User: Which surface of 7,8-dihydroneopterin aldolase, from Gammaproteobacteria, does this nanobody cover?

Target: MTDRIIIRDLRVRAIVGVNRWEKAAPQVVGVDLEIGADVAKAAEADEIAATVDYKRVSRDIAALAESRSYELIETMAEAIASLVLGEHGAQWVRVTARKPFALRNARDVGVVIERGDLKREDE

Starting nanobody: QVQLVESGGGVVQPGRSLRLSCAASGFSSGIFKMGWYRQAPGKQRELVASIGVIFGRKNYADSVKGRFTISRDNSKNTMYLQMNSLKPEDTAVYYCATSEFVGGRITSYAHWGQGTQVTVSS

The two are predicted to dock like this:
């Protein structure tokens, strides 16, 4: 199954970077998520208990971003993946995290990671 | 090399309590979930409780809700299962398990301990 819940451009405040000015104040980091889900089953039940609660995911990611600082955007992306897989019942997630001020002529620079396994059984 | 060592099992009378411990060592990357499973003779292994590593969100099997409590000591990478009001039905080998990302790749898998026996009998 390849059905996915998507969250696009979740804006969170985080301290990310190795430079002194990056460490001095939060930046607005853009986060995209793709979370493996059975969309047909969720739609049939039409209730949040039948699917990944994306509102709760979004709140937890914002809290995670504000609770610590990161030298690397990769580390932030790893923490987000851990949160989604470990605490929201997902078995697979793709996380994109973007910094808007990393390059003069680019809107943002970021990382994409995928974690978990849609076809792997636990054992 | 990840190692999981369970302890705290034993033989107890119904209504008594036990506290299981799982000491985890050898992590090269971040664990994202930890849990306790159990397997009674002739039955399939079942999840008893799990805890997320980021915010400590806990989940329990219906058969143990209100009686068992999972917890984690982040500073020691140690997980606990407090088992109160034990019943003969709780008799099983209890396994500690963790999940981690393998070298930052897209795959993950569970690590398992050797298990600790819990026997509840009069």
């Amino acid at each position: 199954m390849t059905d996915r819940i998507i969250i696009r451009d979740l804006r969170v405040r985080a301290i990310v970077g190795v430079n002194r000015w990056e460490k001095a104040a939060p930046q607005v980091v853009g986060v995209d998520l793709e979370i493996g889900a059975d969309v047909a089953k969720a739609a049939e039940a039409d209730e949040i208990a039948a699917t990944v609660d994306y509102k709760r995911v979004s709140r937890d990611i914002a809290a995670l971003a504000e609770s610590r600082s990161y030298e690397l955007i990769e580390t932030m992306a790893e923490a987000i993946a851990s949160l989604v897989l470990g605490e929201h019942g997902a078995q697979w997630v793709r996380v994109t995290a973007r910094k808007p001020f990393a390059l003069r002529n680019a809107r943002d620079v970021g990382v994409v990671i995928e974690r978990g396994d849609l076809k792997r059984e636990d054992e | 090399q990840v190692q999981l060592v369970e302890s705290g099992g034993g033989v107890v009378q119904p209504g008594r309590s036990l506290r299981l411990s799982c000491a985890a060592s050898g992590f090269s990357s971040g664990i994202f979930k930890m849990g306790w499973y159990r397997q009674a003779p002739g039955k399939q292994r079942e999840l008893v409780a799990s805890i997320g590593v980021i915010f400590g969100r806990k989940n329990y099997a219906d058969s143990v809700k209100g009686r068992f409590t999972i917890s984690r000591d982040n500073s020691k990478n140690t997980m606990y299962l407090q088992m109160n009001s034990l019943k003969p039905e709780d008799t099983a080998v209890y396994y500690c398990a963790t999940s981690e990302f393998v070298g930052g790749r897209i795959t993950s898998y569970a690590h398992w301990g050797q298990g600790t026996q819990v026997t509840v009998s009069s």

Advisor: It covers the end of a target helix, from Ser82 to Glu87, along with a neighbouring helical stretch from Arg56 to Leu64 and the strand residue Arg115. Numbering is sequential along each chain, without an antibody scheme. All structures and binding effects here are computed, and none has been checked by experiment.

User: What happens with F32W and I106L?

Advisor: Predicted affinity is lower than for the starting design. In CDR1, Phe32 rests against the target's Ser82 and Leu85, while Ile106 in CDR3 only grazes the region around target Arg115. Tryptophan may be too bulky here, but the candidate has no reliable pose, and the two effects cannot be separated.

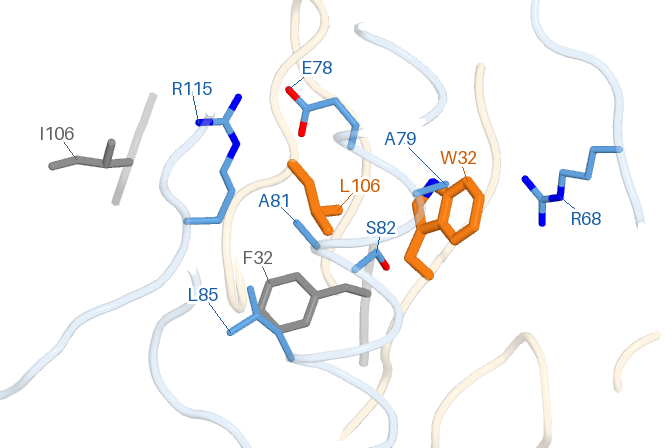
F32W and I106L near target Ser82, Leu85 and Arg115, with old side chains gray, new ones orange and target residues blue. Here and below, any dashes link polar atoms that lie close in one sampled model; the discussion ignores those that don't recur across predictions.

User: What about F32L, I54L and G56Y?

Advisor: The modelled interaction gets weaker. Ile54 in CDR2 lies against target Ser82 and Leu83, and Gly56 sits at the edge of target Glu87. The leucines preserve hydrophobicity but change shape, while tyrosine adds a ring where there was no side chain. With the placement uncertain, any of them could be responsible.

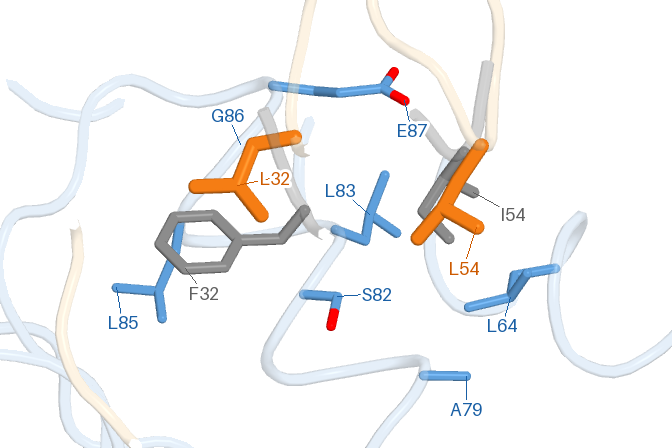
I54L and F32L beside target Ser82, Leu83 and Leu85.

User: And F32H, R57V and I106N?

Advisor: This set is predicted to impair binding. Valine cannot keep the salt bridge from the binder's Arg57 to target Asp60, and the other substitutions make hydrophobic positions polar. These are plausible costs, though the new contacts are unresolved.

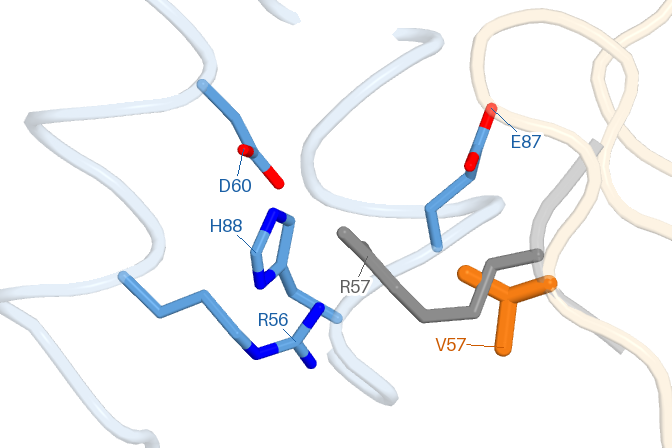
R57V among target Arg56, Asp60, Glu87 and His88.

User: What does K33R do alone?

Advisor: It lowers predicted affinity, so the starting design remains the running best. Lys33 in CDR1 touches target Gly86. Arginine retains the charge with a broader tip, but there is no dependable pose to explain the result.

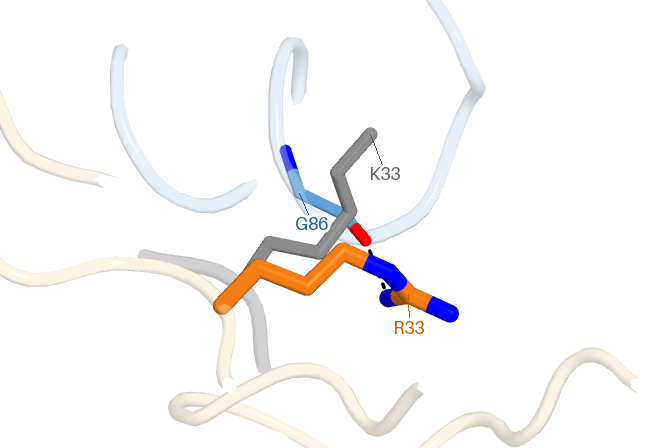
K33R beside target Gly86.

User: How do F55V, R57Y and F101L fare?

Advisor: The modelled interaction gets stronger, and this candidate becomes the running best. In CDR2, Tyr57 replaces the salt bridge to target Asp60 with a hydrogen bond and adds contact with target His88. It also removes a positive charge beside target Arg56, which may relieve repulsion.

The smaller Val55 gives up the target's Ala63 and Leu64, keeps Asp60 and Leu83, and now leans on Glu87. Leu101 in CDR3 retains the target's Leu85 and Arg115 but leaves Ser82. Elsewhere, the binder's Val53 gains a backbone hydrogen bond to target Glu87, and its Lys33 eases away from target Gly86. No single substitution can take the credit.

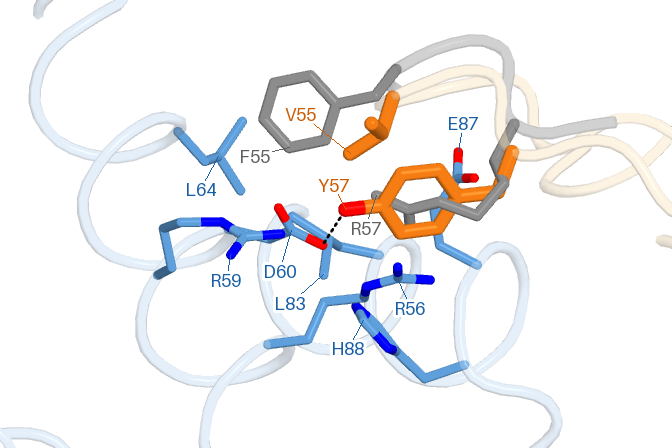
R57Y and F55V with target Arg56, Asp60, Leu83, Glu87 and His88.

User: From there, what about K33R with Y109N?

Advisor: Predicted affinity is higher, and both carry forward. Where Lys33 only brushes target Gly86, Arg33 hydrogen-bonds to its backbone, a natural pairing at a helix end with exposed carbonyls. The binder's Ile106 also gains contact with target Leu85. Neither tyrosine nor asparagine at position 109 steadily touches the target. Since K33R alone fares worse in the starting design, its value may depend on the remodelled loops or on Asn109.

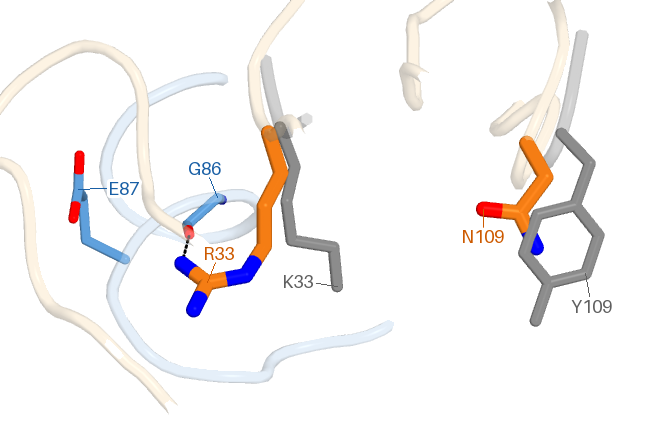
K33R and Y109N, with target Gly86 and Glu87.

User: What comes of G104D, R105A and I106W?

Advisor: The modelled interaction gets much weaker. In the running best, CDR3 grips the target through a backbone hydrogen bond from Gly104 to target Gly116, a salt bridge from Arg105 to target Asp117, and Ile106 nestled against target Leu85, Gln91 and Gly116. Alanine cannot form that bridge, and the larger residues may distort the loop, although the candidate's pose is uncertain.

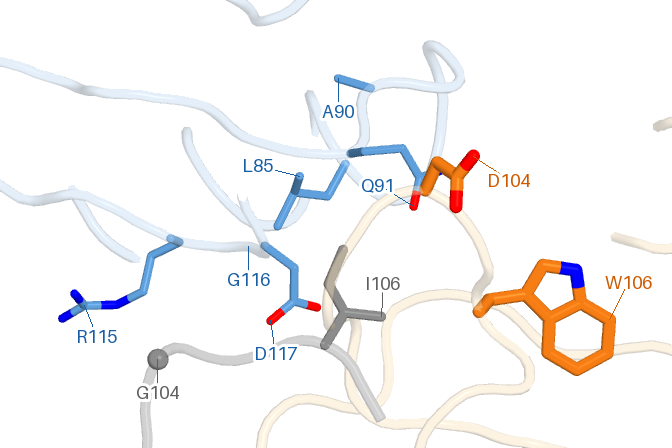
I106W and G104D overlaid on the earlier pose, near target Leu85, Gln91, Gly116 and Asp117.

User: And G52S, V55L and G104A?

Advisor: Predicted affinity is far lower. Each substitution adds a little bulk near the target: Gly52 skirts the helix end, Val55 sits against target Leu83, and Gly104 pairs with the target backbone. Crowding or reduced backbone freedom could explain it, but no trustworthy placement emerges.

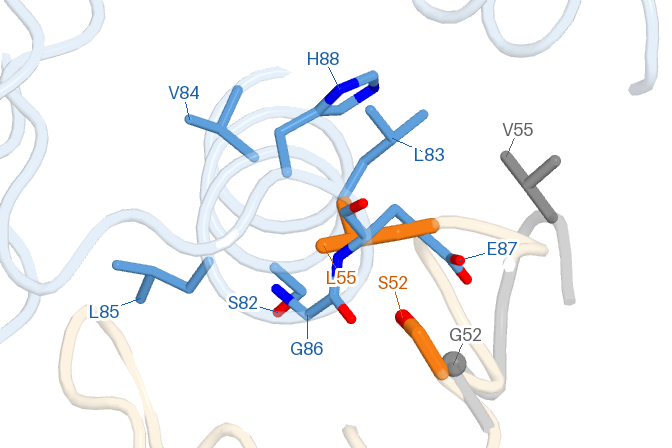
V55L and G52S overlaid on the earlier pose, beside target Leu83, Gly86 and Glu87.

User: What about I54F, Y57W and G104Y?

Advisor: They are predicted to impair binding severely. Tryptophan lacks the Tyr57 hydroxyl that can bond to target Asp60, and rings may not fit the spaces occupied by the binder's Ile54 and Gly104. This is inferred from the old contacts, since the new ones are unclear.

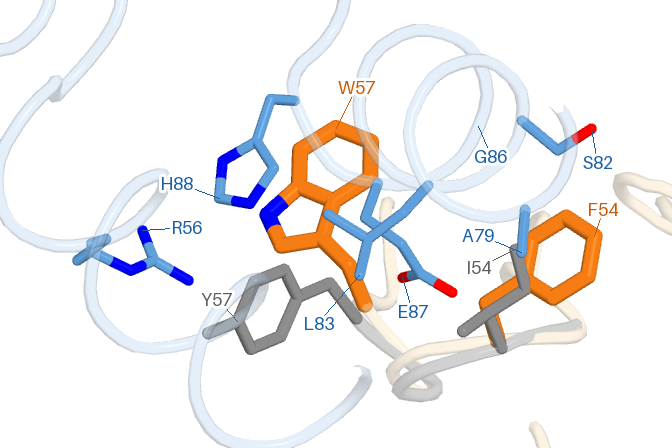
I54F and Y57W overlaid on the earlier pose, with target Arg56, Ser82, Leu83 and Glu87.

User: How about G52D, Y57D and L101Y?

Advisor: The modelled interaction is far weaker, with no settled pose. The aspartates bring negative charge toward the target's Asp60 and Glu87, where repulsion is likely. The binder also loses the Tyr57 ring, and its Leu101, which touches target Leu85 and Arg115, becomes larger and more polar.

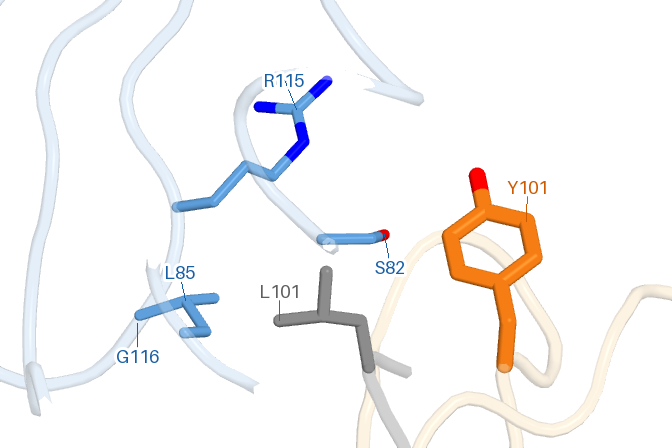
L101Y overlaid on the earlier pose, near target Ser82, Leu85 and Arg115.

User: What do G52R, G56N and G104E do?

Advisor: They sharply lower predicted affinity. In the running best, the backbones of Gly56 and Gly104 hydrogen-bond to target Glu87 and Gly116, respectively. Glycine permits tight turns and close approach, which the added side chains may prevent, though the candidate cannot be placed reliably.

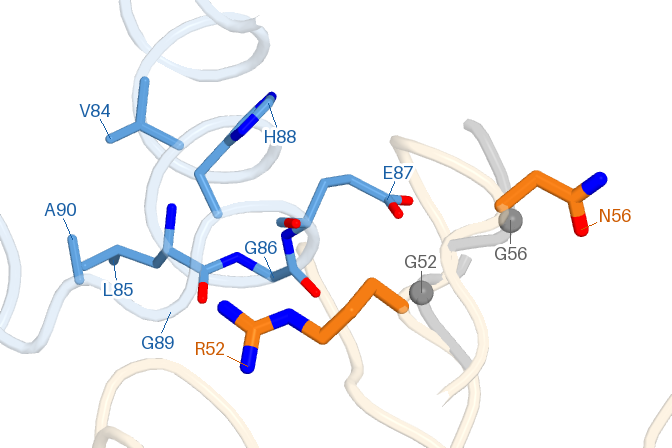
G52R and G56N overlaid on the earlier pose, around target Gly86, Glu87 and His88.

User: And F32I alone?

Advisor: It is predicted to improve binding and joins the running best. Ile32 keeps phenylalanine's contacts with the target's Leu85 and Gly86 and also reaches Ser82, suggesting that a compact, branched side chain fits this helix surface better. The gain comes despite the binder's Ile106 losing a backbone hydrogen bond to target Asp117.

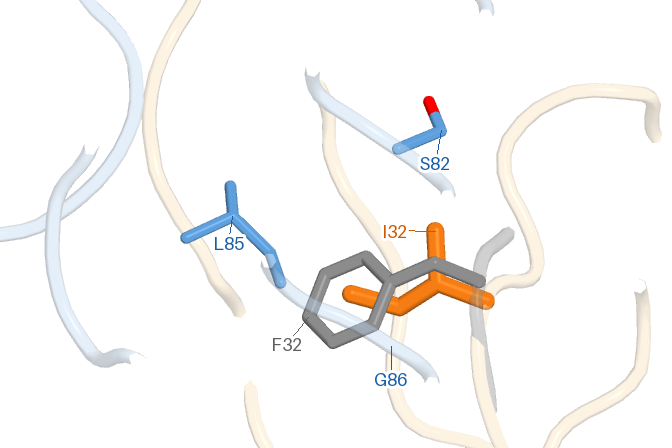
F32I against target Ser82, Leu85 and Gly86.

User: What happens with I54P and G56H?

Advisor: Predicted affinity falls steeply. Both original residues hydrogen-bond to target Glu87 through their backbones. Proline has no amide hydrogen to donate, and histidine may strain the turn, so that grip is probably disrupted. The resulting pose is undetermined.

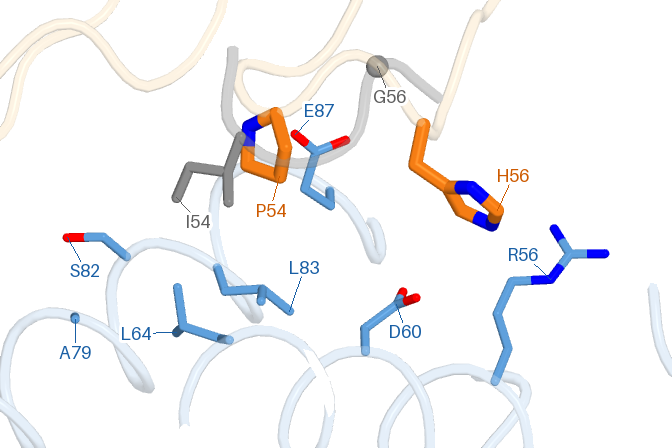
I54P and G56H overlaid on the earlier pose, near target Ser82, Leu83 and Glu87.

User: What about V55F and G56K?

Advisor: The modelled interaction gets weaker. Both positions keep their backbone bonds to target Glu87, and Phe55 even adds contact with target Ala63. The contacts do not explain the decline, a reminder that touching more surface need not help.

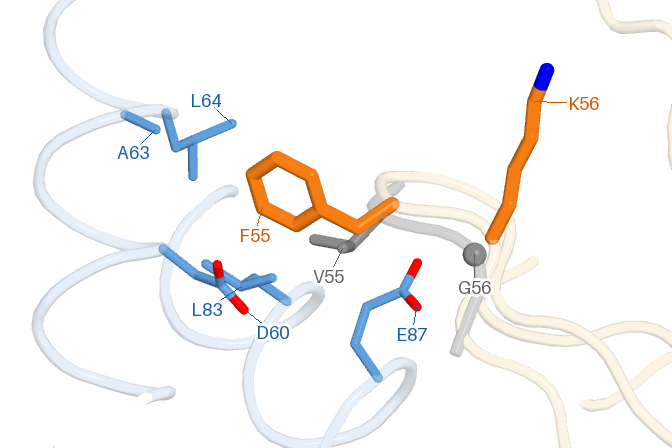
V55F and G56K with target Asp60, Ala63, Leu83 and Glu87.

User: And V55H alone?

Advisor: Predicted affinity is much lower. His55 touches the same target residues as valine, Asp60, Leu83 and Glu87, and retains the backbone bond, so the contacts offer no explanation. A larger, more polar ring may simply suit the space beside target Leu83 less well.

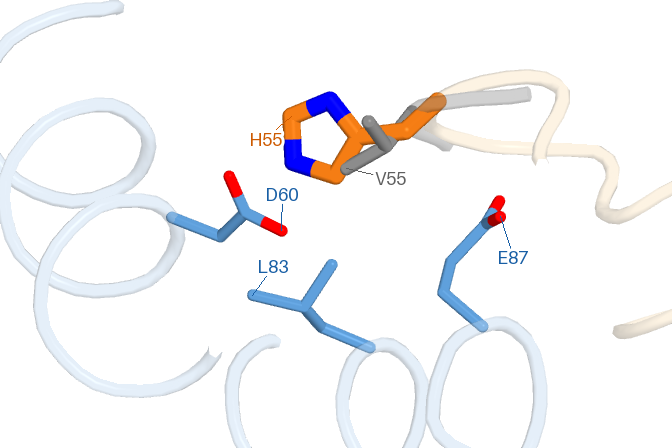
V55H among target Asp60, Leu83 and Glu87.

User: How do R33K and Y57R fare?

Advisor: Restoring these starting residues is predicted to impair binding greatly. Lys33 loses the hydrogen bond to target Gly86. Arg57 recovers the salt bridge with target Asp60, but again puts positive charge near target Arg56. The binder's Ile54 also trades packing against target Glu87 for Leu64. The salt bridge apparently cannot offset the combined costs.

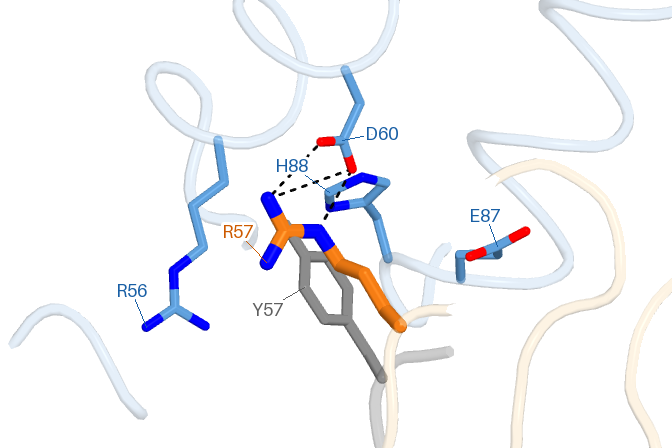
Y57R among target Arg56, Asp60, Glu87 and His88.

User: What about I54F and V55N?

Advisor: The modelled interaction becomes far weaker. The binder's Ile54 and Val55 both cover target Leu83 while their backbones bond to target Glu87. A bulky ring and a polar amide may spoil that fit, though there is no reliable pose to confirm it.

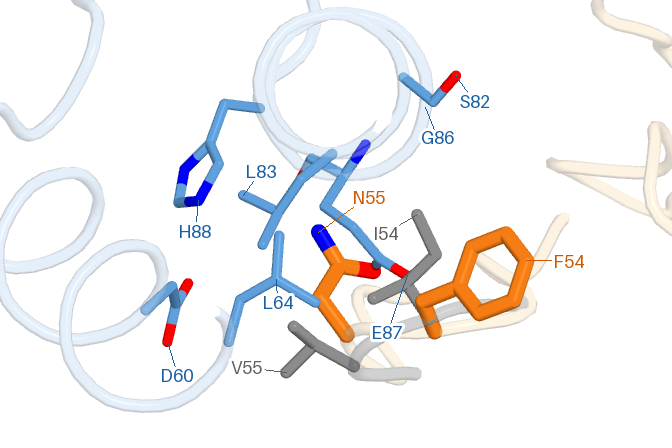
I54F and V55N overlaid on the earlier pose, beside target Asp60, Ser82, Leu83 and Glu87.

User: Which design comes out best overall?

Advisor: The one carrying F32I, K33R, F55V, R57Y, F101L and Y109N. Its predicted affinity is far higher than the starting design's, with moderate confidence in the modelled interface.

Final nanobody: QVQLVESGGGVVQPGRSLRLSCAASGFSSGIIRMGWYRQAPGKQRELVASIGVIVGYKNYADSVKGRFTISRDNSKNTMYLQMNSLKPEDTAVYYCATSELVGGRITSNAHWGQGTQVTVSS

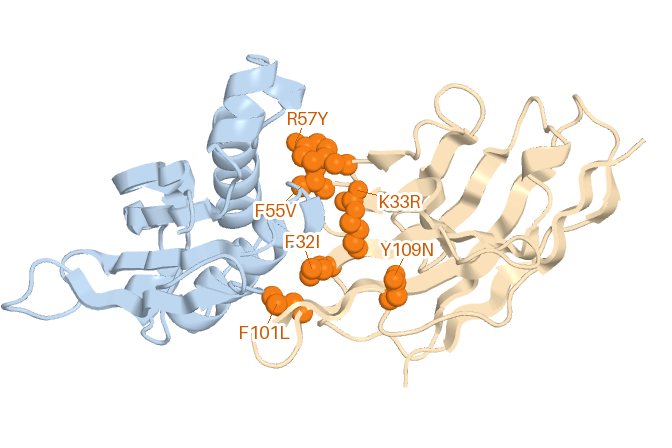
The final complex, with the target pale blue, the binder pale orange and side chains that differ from the start as orange spheres.

User: What does this target want from a binder?

Advisor: The predictions favor a CDR2 whose backbone, from Val53 through Tyr57, hydrogen-bonds to target Glu87. Around it, they favor branched hydrophobic side chains: Ile54 and Val55 over target Leu83, and Ile32, Leu101 and Ile106 around target Leu85. Neutral Tyr57 suits the mixed charges of target Arg56 and Asp60, while Arg33, in this setting, reaches the backbone of target Gly86.

Single substitutions most directly support isoleucine over phenylalanine at binder position 32, and valine over histidine at 55. The grouped substitutions, less conclusively, favor keeping the binder's glycines at 52, 56 and 104, and avoiding proline or an aromatic ring at 54, larger or polar residues at 55, and either charge at 57.